# Antibody swaps against a copper-binding protein from Candidatus Rokubacteria bacterium

Target sequence: MISLARLSGQAPDGPVTMKTSPTDVGIAGFAFGPTKLTIAPGQYVTWTNADDSPHQITLAQSQERSAVLLKGQSHTQAFATAGVYEYTCGLHPNMKGSVEVK

Starting Fv, numbered sequentially along each chain: VH: QVQLVESGGGVVQPGRSLRLSCAASGFTSDVYYMHWVRQAPGKGLEWVAVILFDGSFKSYIESVKGRFTISRDNSKNTLYLQMNSLRVEDTAVYYCALEDLLSGSGIENWGQGTLVTVSS VL: DVVMTQSPLSLAVTLGQPASISCRSTQSSPLSNPNNYLNWFQQRPGQSPRRLIYKASNRASGVPDRFSGSESGTDFTLKISRVEAEDVGLYYCMQDLQPPRTFGQGTKVEIK

Predicted starting complex, target first:
Amino acid sequence: MISLARLSGQAPDGPVTMKTSPTDVGIAGFAFGPTKLTIAPGQYVTWTNADDSPHQITLAQSQERSAVLLKGQSHTQAFATAGVYEYTCGLHPNMKGSVEVK
Amino acid sequence: QVQLVESGGGVVQPGRSLRLSCAASGFTSDVYYMHWVRQAPGKGLEWVAVILFDGSFKSYIESVKGRFTISRDNSKNTLYLQMNSLRVEDTAVYYCALEDLLSGSGIENWGQGTLVTVSS
Amino acid sequence: DVVMTQSPLSLAVTLGQPASISCRSTQSSPLSNPNNYLNWFQQRPGQSPRRLIYKASNRASGVPDRFSGSESGTDFTLKISRVEAEDVGLYYCMQDLQPPRTFGQGTKVEIK
Repeated sequence: MISLARLSGQAPDGPVTMKTSPTDVGIAGFAFGPTKLTIAPGQYVTWTNADDSPHQITLAQSQERSAVLLKGQSHTQAFATAGVYEYTCGLHPNMKGSVEVK
Repeated sequence: QVQLVESGGGVVQPGRSLRLSCAASGFTSDVYYMHWVRQAPGKGLEWVAVILFDGSFKSYIESVKGRFTISRDNSKNTLYLQMNSLRVEDTAVYYCALEDLLSGSGIENWGQGTLVTVSS
Repeated sequence: DVVMTQSPLSLAVTLGQPASISCRSTQSSPLSNPNNYLNWFQQRPGQSPRRLIYKASNRASGVPDRFSGSESGTDFTLKISRVEAEDVGLYYCMQDLQPPRTFGQGTKVEIK
């Protein structure tokens, strides 16, 4: 049996973690992992870019954009109000994810 | 100093093809979009296509999808626009333009433009 | 597609007087506050466009301080506090909120 980490190869950035915390989202292979994340009001979400290509978190409704994230860089954001927050990569608009706050 | 120089424009009949080039130099950033923007004679500006510096994202206006292909050659810092199945309404000056994504300040640098005339 | 409507399409101004150009978005999406992705460009006669204003109100490097941008909801304004002879040309707004990026129709500024 091969663990997902061995099958996918090493994520190359810093201390290598496929973060499984409910508040973490990885960016790898031009995708968000997990694609859907559920958190409580006031919790933080941290996106970390493991791709060589840059990425940017862009919230669909507000059009708020993070800084551009180079490989290994992270963006952290709190969500105080319950709701569903859809987002994309601002540089790759086909990449989609969501944060549900409940 | 960023410099952008377009070439490859000319007069062609409808249904023919042209390839535009944009030679780029003087970049201060490694993270950027390159754009094609066109301006029909006596008309306004129209965005046409974009490519991310590493080629991982491309997008086009609907009227050119399937006919135009944006691409780049990393080894020459050259942007291309392959224009197939040209129509009279594609007649325009075509500009290439640079957007530095680290600054977040939008399209910043423009070339001089190259004229494409599509007429029978 | 987001339509950007400029007004007026033509503007004749006496040297030294102010000029004001508006640009309105057809989308009610939030182009307000610090994430305003509205740019202004100037195209002098026979020249390529150049950037004047980005993110609705930030002046680009090398742009004189007589140029300013502002916003209110879906309405955006470019102002020239004192028009000079070199300000003759075409002015365009462009939205970078939703693909595809779209320009206003342009406003021709001339000296009367």

All structures and binding effects here were computed, and none has been tested experimentally.

## VH D54E/S56G

VH D54E/S56G, in CDR-H2, was predicted to be strongly deleterious. VH D54 and S56 had both hydrogen-bonded to target S53, and the serine had also bonded to target H92 and rested against F30. The mutant had no reliable pose. Lengthening the acid or removing the hydroxyl may have broken this network.

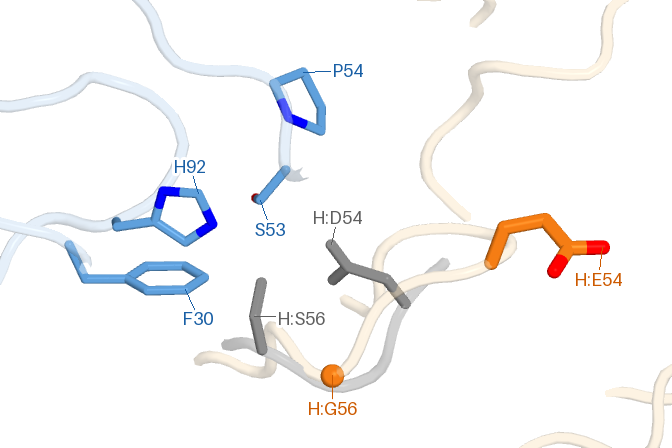
VH D54E/S56G near target F30, S53 and H92, with old side chains gray, new ones orange and target residues blue. Dashes in these pictures mark polar contacts in a single prediction; a bond that most other predictions lack is treated as absent in the text.

## VH D54L/S56T

Predicted affinity fell sharply with VH D54L/S56T, and the antibody could not be placed with confidence. Leucine cannot reproduce aspartate's hydrogen bond to target S53, while threonine keeps a hydroxyl but adds a methyl that might crowd target F30 or H92.

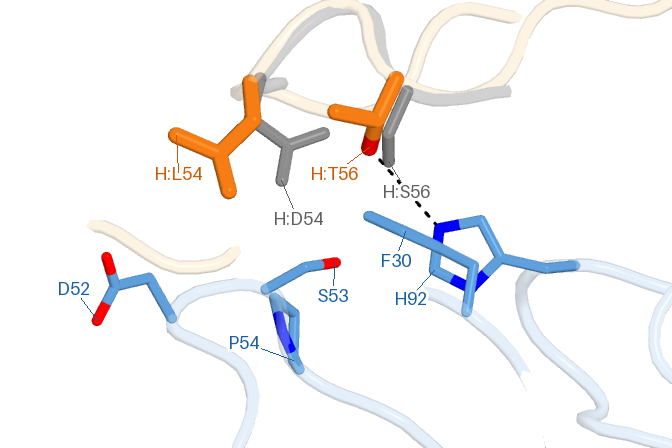
VH D54L/S56T beside target F30, S53 and H92.

## VH L101F and VL P30N

VH L101F with VL P30N was predicted to be neutral and was not kept. In CDR-H3, leucine had touched target L91, and phenylalanine also reached Q56, V68 and G90. Elsewhere, VL Y37 and D96 lost target R65, so gains and losses may have cancelled. Neither residue at VL 30 made steady contact.

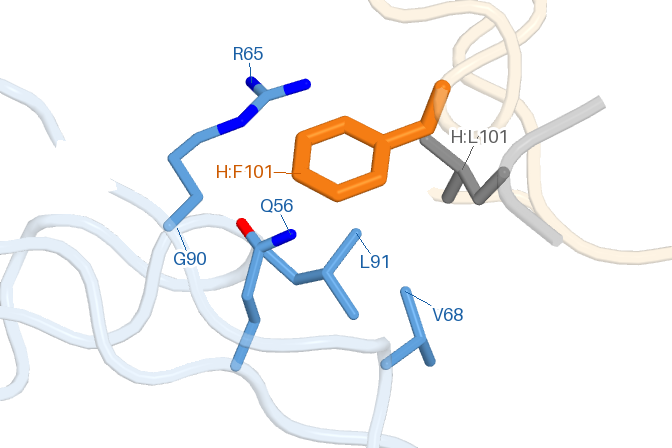
VH L101F among target Q56, V68, G90 and L91.

## VH D54S/L102I

VH D54S/L102I was computed to be highly unfavorable, and no dependable pose emerged. Serine may have been too short to bond to target S53, or isoleucine's earlier branch may have fitted poorly where the CDR-H3 leucine had met target V68.

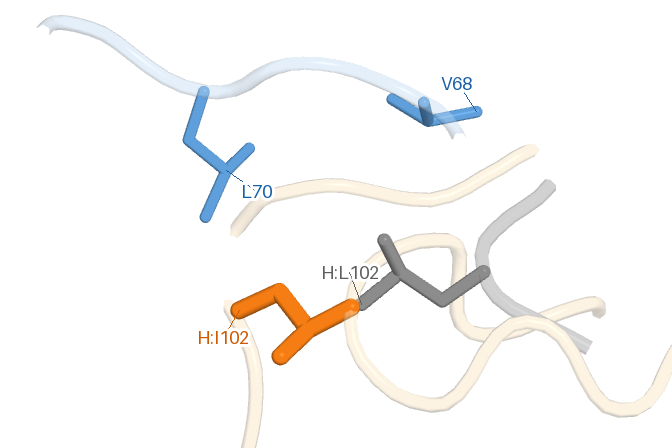
VH L102I near target V68 and L70.

## VH L101N and VL L97H

VH L101N with VL L97H was predicted to impair binding severely. These CDR3 leucines had lain against target L91 and Q63, respectively. Polar replacements plausibly weakened that packing, although the mutant's placement was too uncertain to tell.

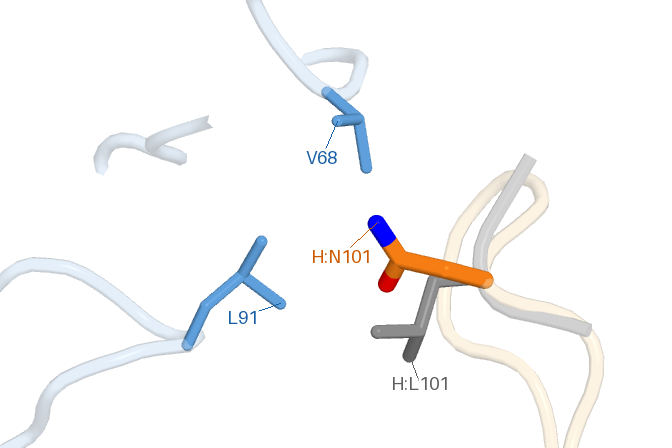
VH L101N, overlaid on the earlier pose, near target V68 and L91.

## VH F57Y and VL P34S

Predicted affinity increased greatly with VH F57Y and VL P34S, and this mutant became the working design. In CDR-H2, tyrosine preserved phenylalanine's contacts with target H92 and P93 and added N94, while VH L52 gained target L91. A hydroxyl-tipped ring may suit a patch that ends in a polar asparagine. VL 34 had no steady contact before or after, but its swap could have contributed through the shape of CDR-L1.

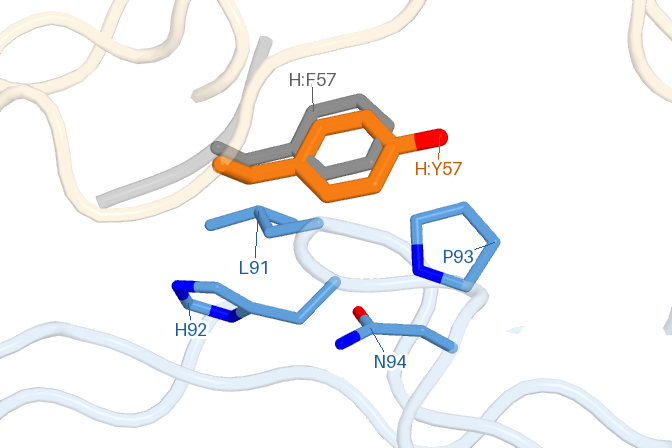
VH F57Y alongside target H92, P93 and N94.

## VH L52V and VL P99E

VH L52V with VL P99E was computed to be very unfavorable, leaving no trustworthy pose. The leucine had contacted target L91 and H92, and the CDR-L3 proline had met target P93. Valine may have fallen short, while glutamate would bring charge to a nonpolar contact and relax the backbone.

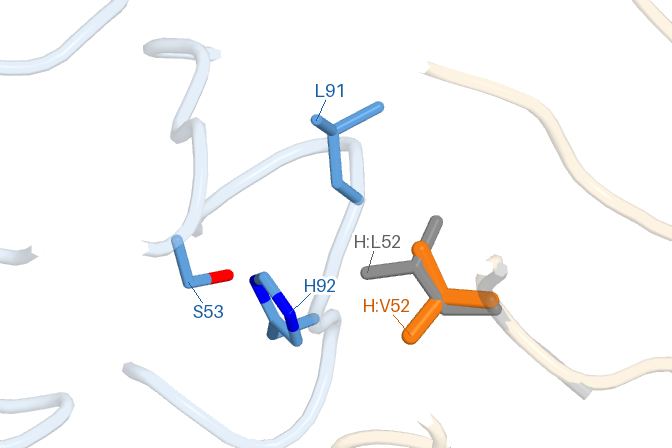
VH L52V near target S53, L91 and H92.

## VL L31N/R101Y

VL L31N/R101Y was predicted to be beneficial, and both swaps joined the working design. Neither position, in CDR-L1 and CDR-L3 respectively, touched the target consistently before or after. Nearby, VL D96 lost its salt bridge and backbone hydrogen bond to target R65, the backbone of VL L97 bonded to that arginine instead, and VL Q98 gained target P93. The benefit may therefore have come indirectly, from a rearranged CDR-L3.

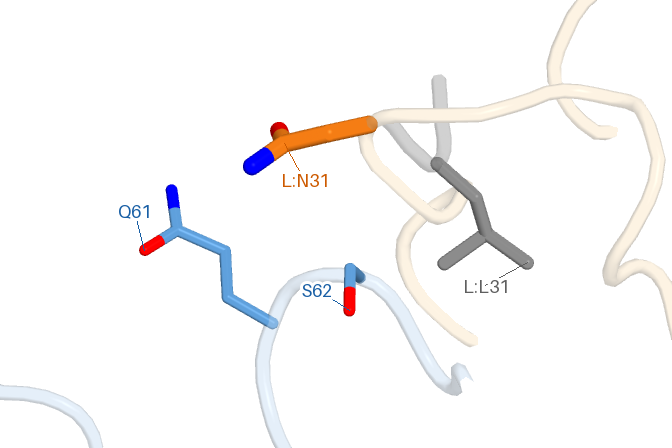
VL L31N, with the two binders superimposed, near target Q61 and S62.

## VL N31L/Y101W

Predicted affinity decreased with VL N31L/Y101W, so it was discarded. Both positions still lacked steady contacts, but packing against target P93 passed from VL Q98 to VL P99. This again suggested a loop shift, without showing which swap caused it.

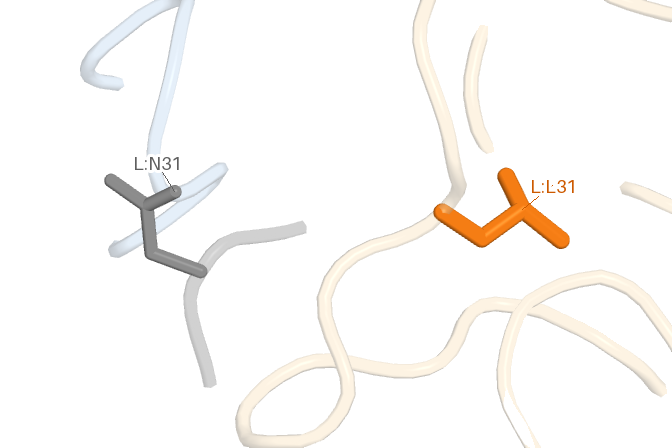
VL N31L, with the two binders superimposed and no target residue close enough to draw.

## VL L97M/Q98H

VL L97M/Q98H, in CDR-L3, was predicted to be neutral, leaving the working design unchanged. Methionine retained leucine's contact with target Q63 and its backbone hydrogen bond to R65, a bond that needs no particular side chain. Histidine kept target P93 and added T58 without evident benefit.

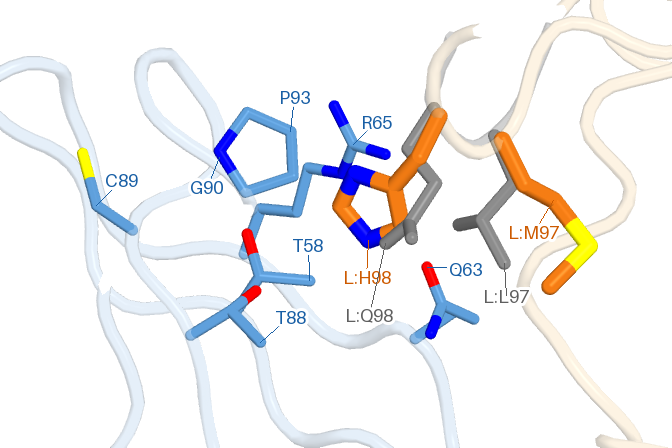
VL L97M/Q98H near target T58, Q63, R65 and P93.

## VH D54S and VL L97Y

VH D54S with VL L97Y was predicted to be highly deleterious and gave no convincing pose. The aspartate's bond to target S53 was again at risk, and tyrosine may have been too bulky beside target Q63, where leucine and methionine had fitted.

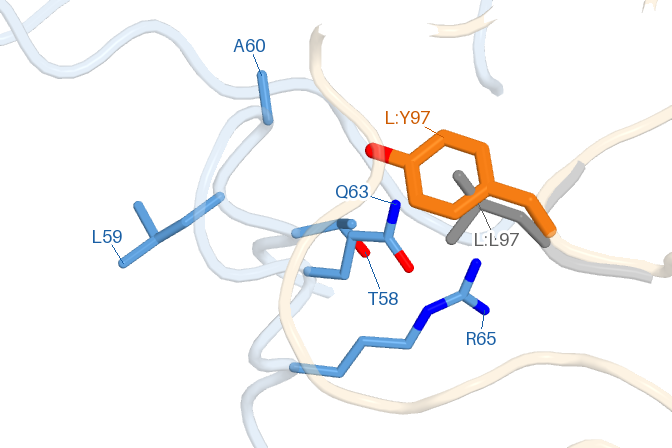
VL L97Y, overlaid on the earlier pose, near target Q63 and R65.

## VH F53E/Y57F

With VH F53E/Y57F, predicted affinity dropped steeply. The antibody adopted a different pose, in which glutamate lost the contact VH F53 had made with target P54. VH 57 left target H92, P93 and N94 for P54 and L70. Because phenylalanine at VH 57 had supported the original pose, the glutamate was the likelier cause.

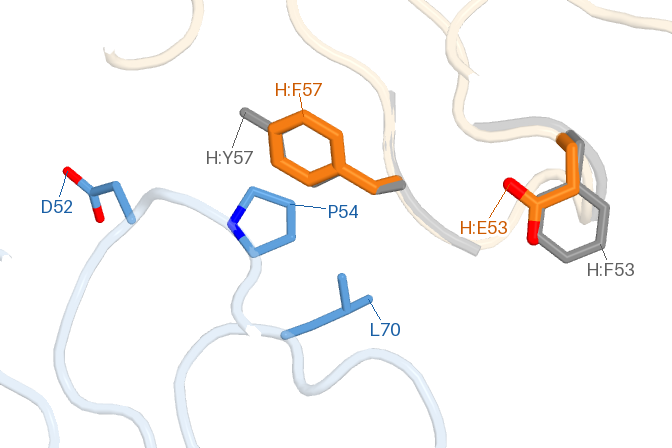
VH F53E/Y57F, with the two binders superimposed, near target D52, P54 and L70.

## VH D54P and VL S32N

VH D54P with VL S32N was computed to be strongly unfavorable, and its binding mode remained unresolved. The CDR-L1 serine had made no steady contact, so suspicion fell on proline, whose side chain cannot bond to target S53 and might distort CDR-H2.

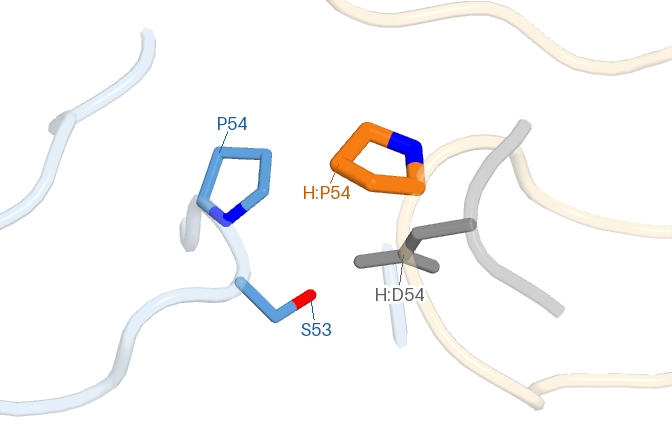
VH D54P, overlaid on the earlier pose, beside target S53 and P54.

## VH Y57I and VL N31Q

VH Y57I with VL N31Q was predicted to impair binding greatly, with no credible pose. Isoleucine probably could not replace the flat ring lying against target H92, P93 and N94. VL N31 had lacked steady contacts, though an indirect effect remained possible.

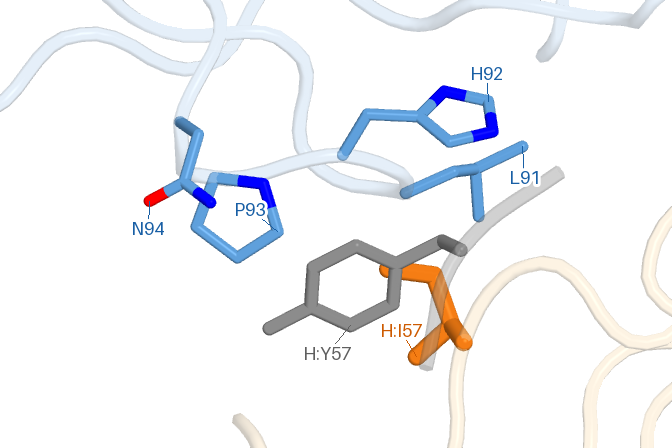
VH Y57I near target H92, P93 and N94.

## VL Q27N/Y37D

VL Q27N/Y37D, in CDR-L1, was predicted to be deleterious and was not adopted. Aspartate formed a salt bridge with target R65 but gave up tyrosine's packing against Q63 and R65, while VL 27 lost a glancing contact with target Q63. Pairing charges requires shedding bound water, so the bridge may not have repaid the loss of the ring.

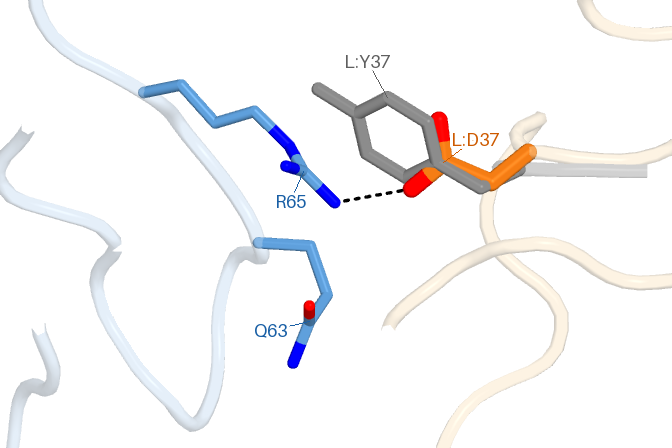
VL Y37D beside target Q63 and R65.

## VH F57Y and VL L31N/P34S/R101Y

The best design carried VH F57Y and VL L31N/P34S/R101Y. Its interface was modeled with confidence, and its predicted binding was far better than that of the starting Fv.

Final sequence: VH: QVQLVESGGGVVQPGRSLRLSCAASGFTSDVYYMHWVRQAPGKGLEWVAVILFDGSYKSYIESVKGRFTISRDNSKNTLYLQMNSLRVEDTAVYYCALEDLLSGSGIENWGQGTLVTVSS VL: DVVMTQSPLSLAVTLGQPASISCRSTQSSPNSNSNNYLNWFQQRPGQSPRRLIYKASNRASGVPDRFSGSESGTDFTLKISRVEAEDVGLYYCMQDLQPPYTFGQGTKVEIK

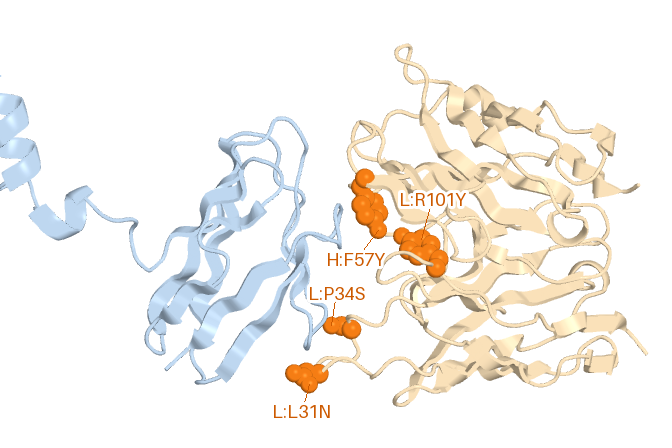
The final complex, with the target pale blue, the binder pale orange and side chains changed from the start as orange spheres.

## What this target wants

The predictions favored a CDR-H2 with VH D54 and S56 hydrogen-bonding to target S53, VH L52 and F53 providing hydrophobic packing, and an aromatic residue at VH 57, preferably tyrosine, against target H92, P93 and N94. VH Y33, L101 and L102 covered the nonpolar target residues L91 and V68.

Around target Q63 and R65, the models favored the ring of VL Y37 and leucine or methionine at VL 97. VL N31 and Y101 were favorable as a pair, apparently indirectly.

The predictions argued against replacing VH D54, since every such mutant fared far worse, though each carried a second swap. They also disfavored mutants that put charged or shorter side chains at the main packing positions, and an extra contact or salt bridge did not by itself ensure better predicted binding.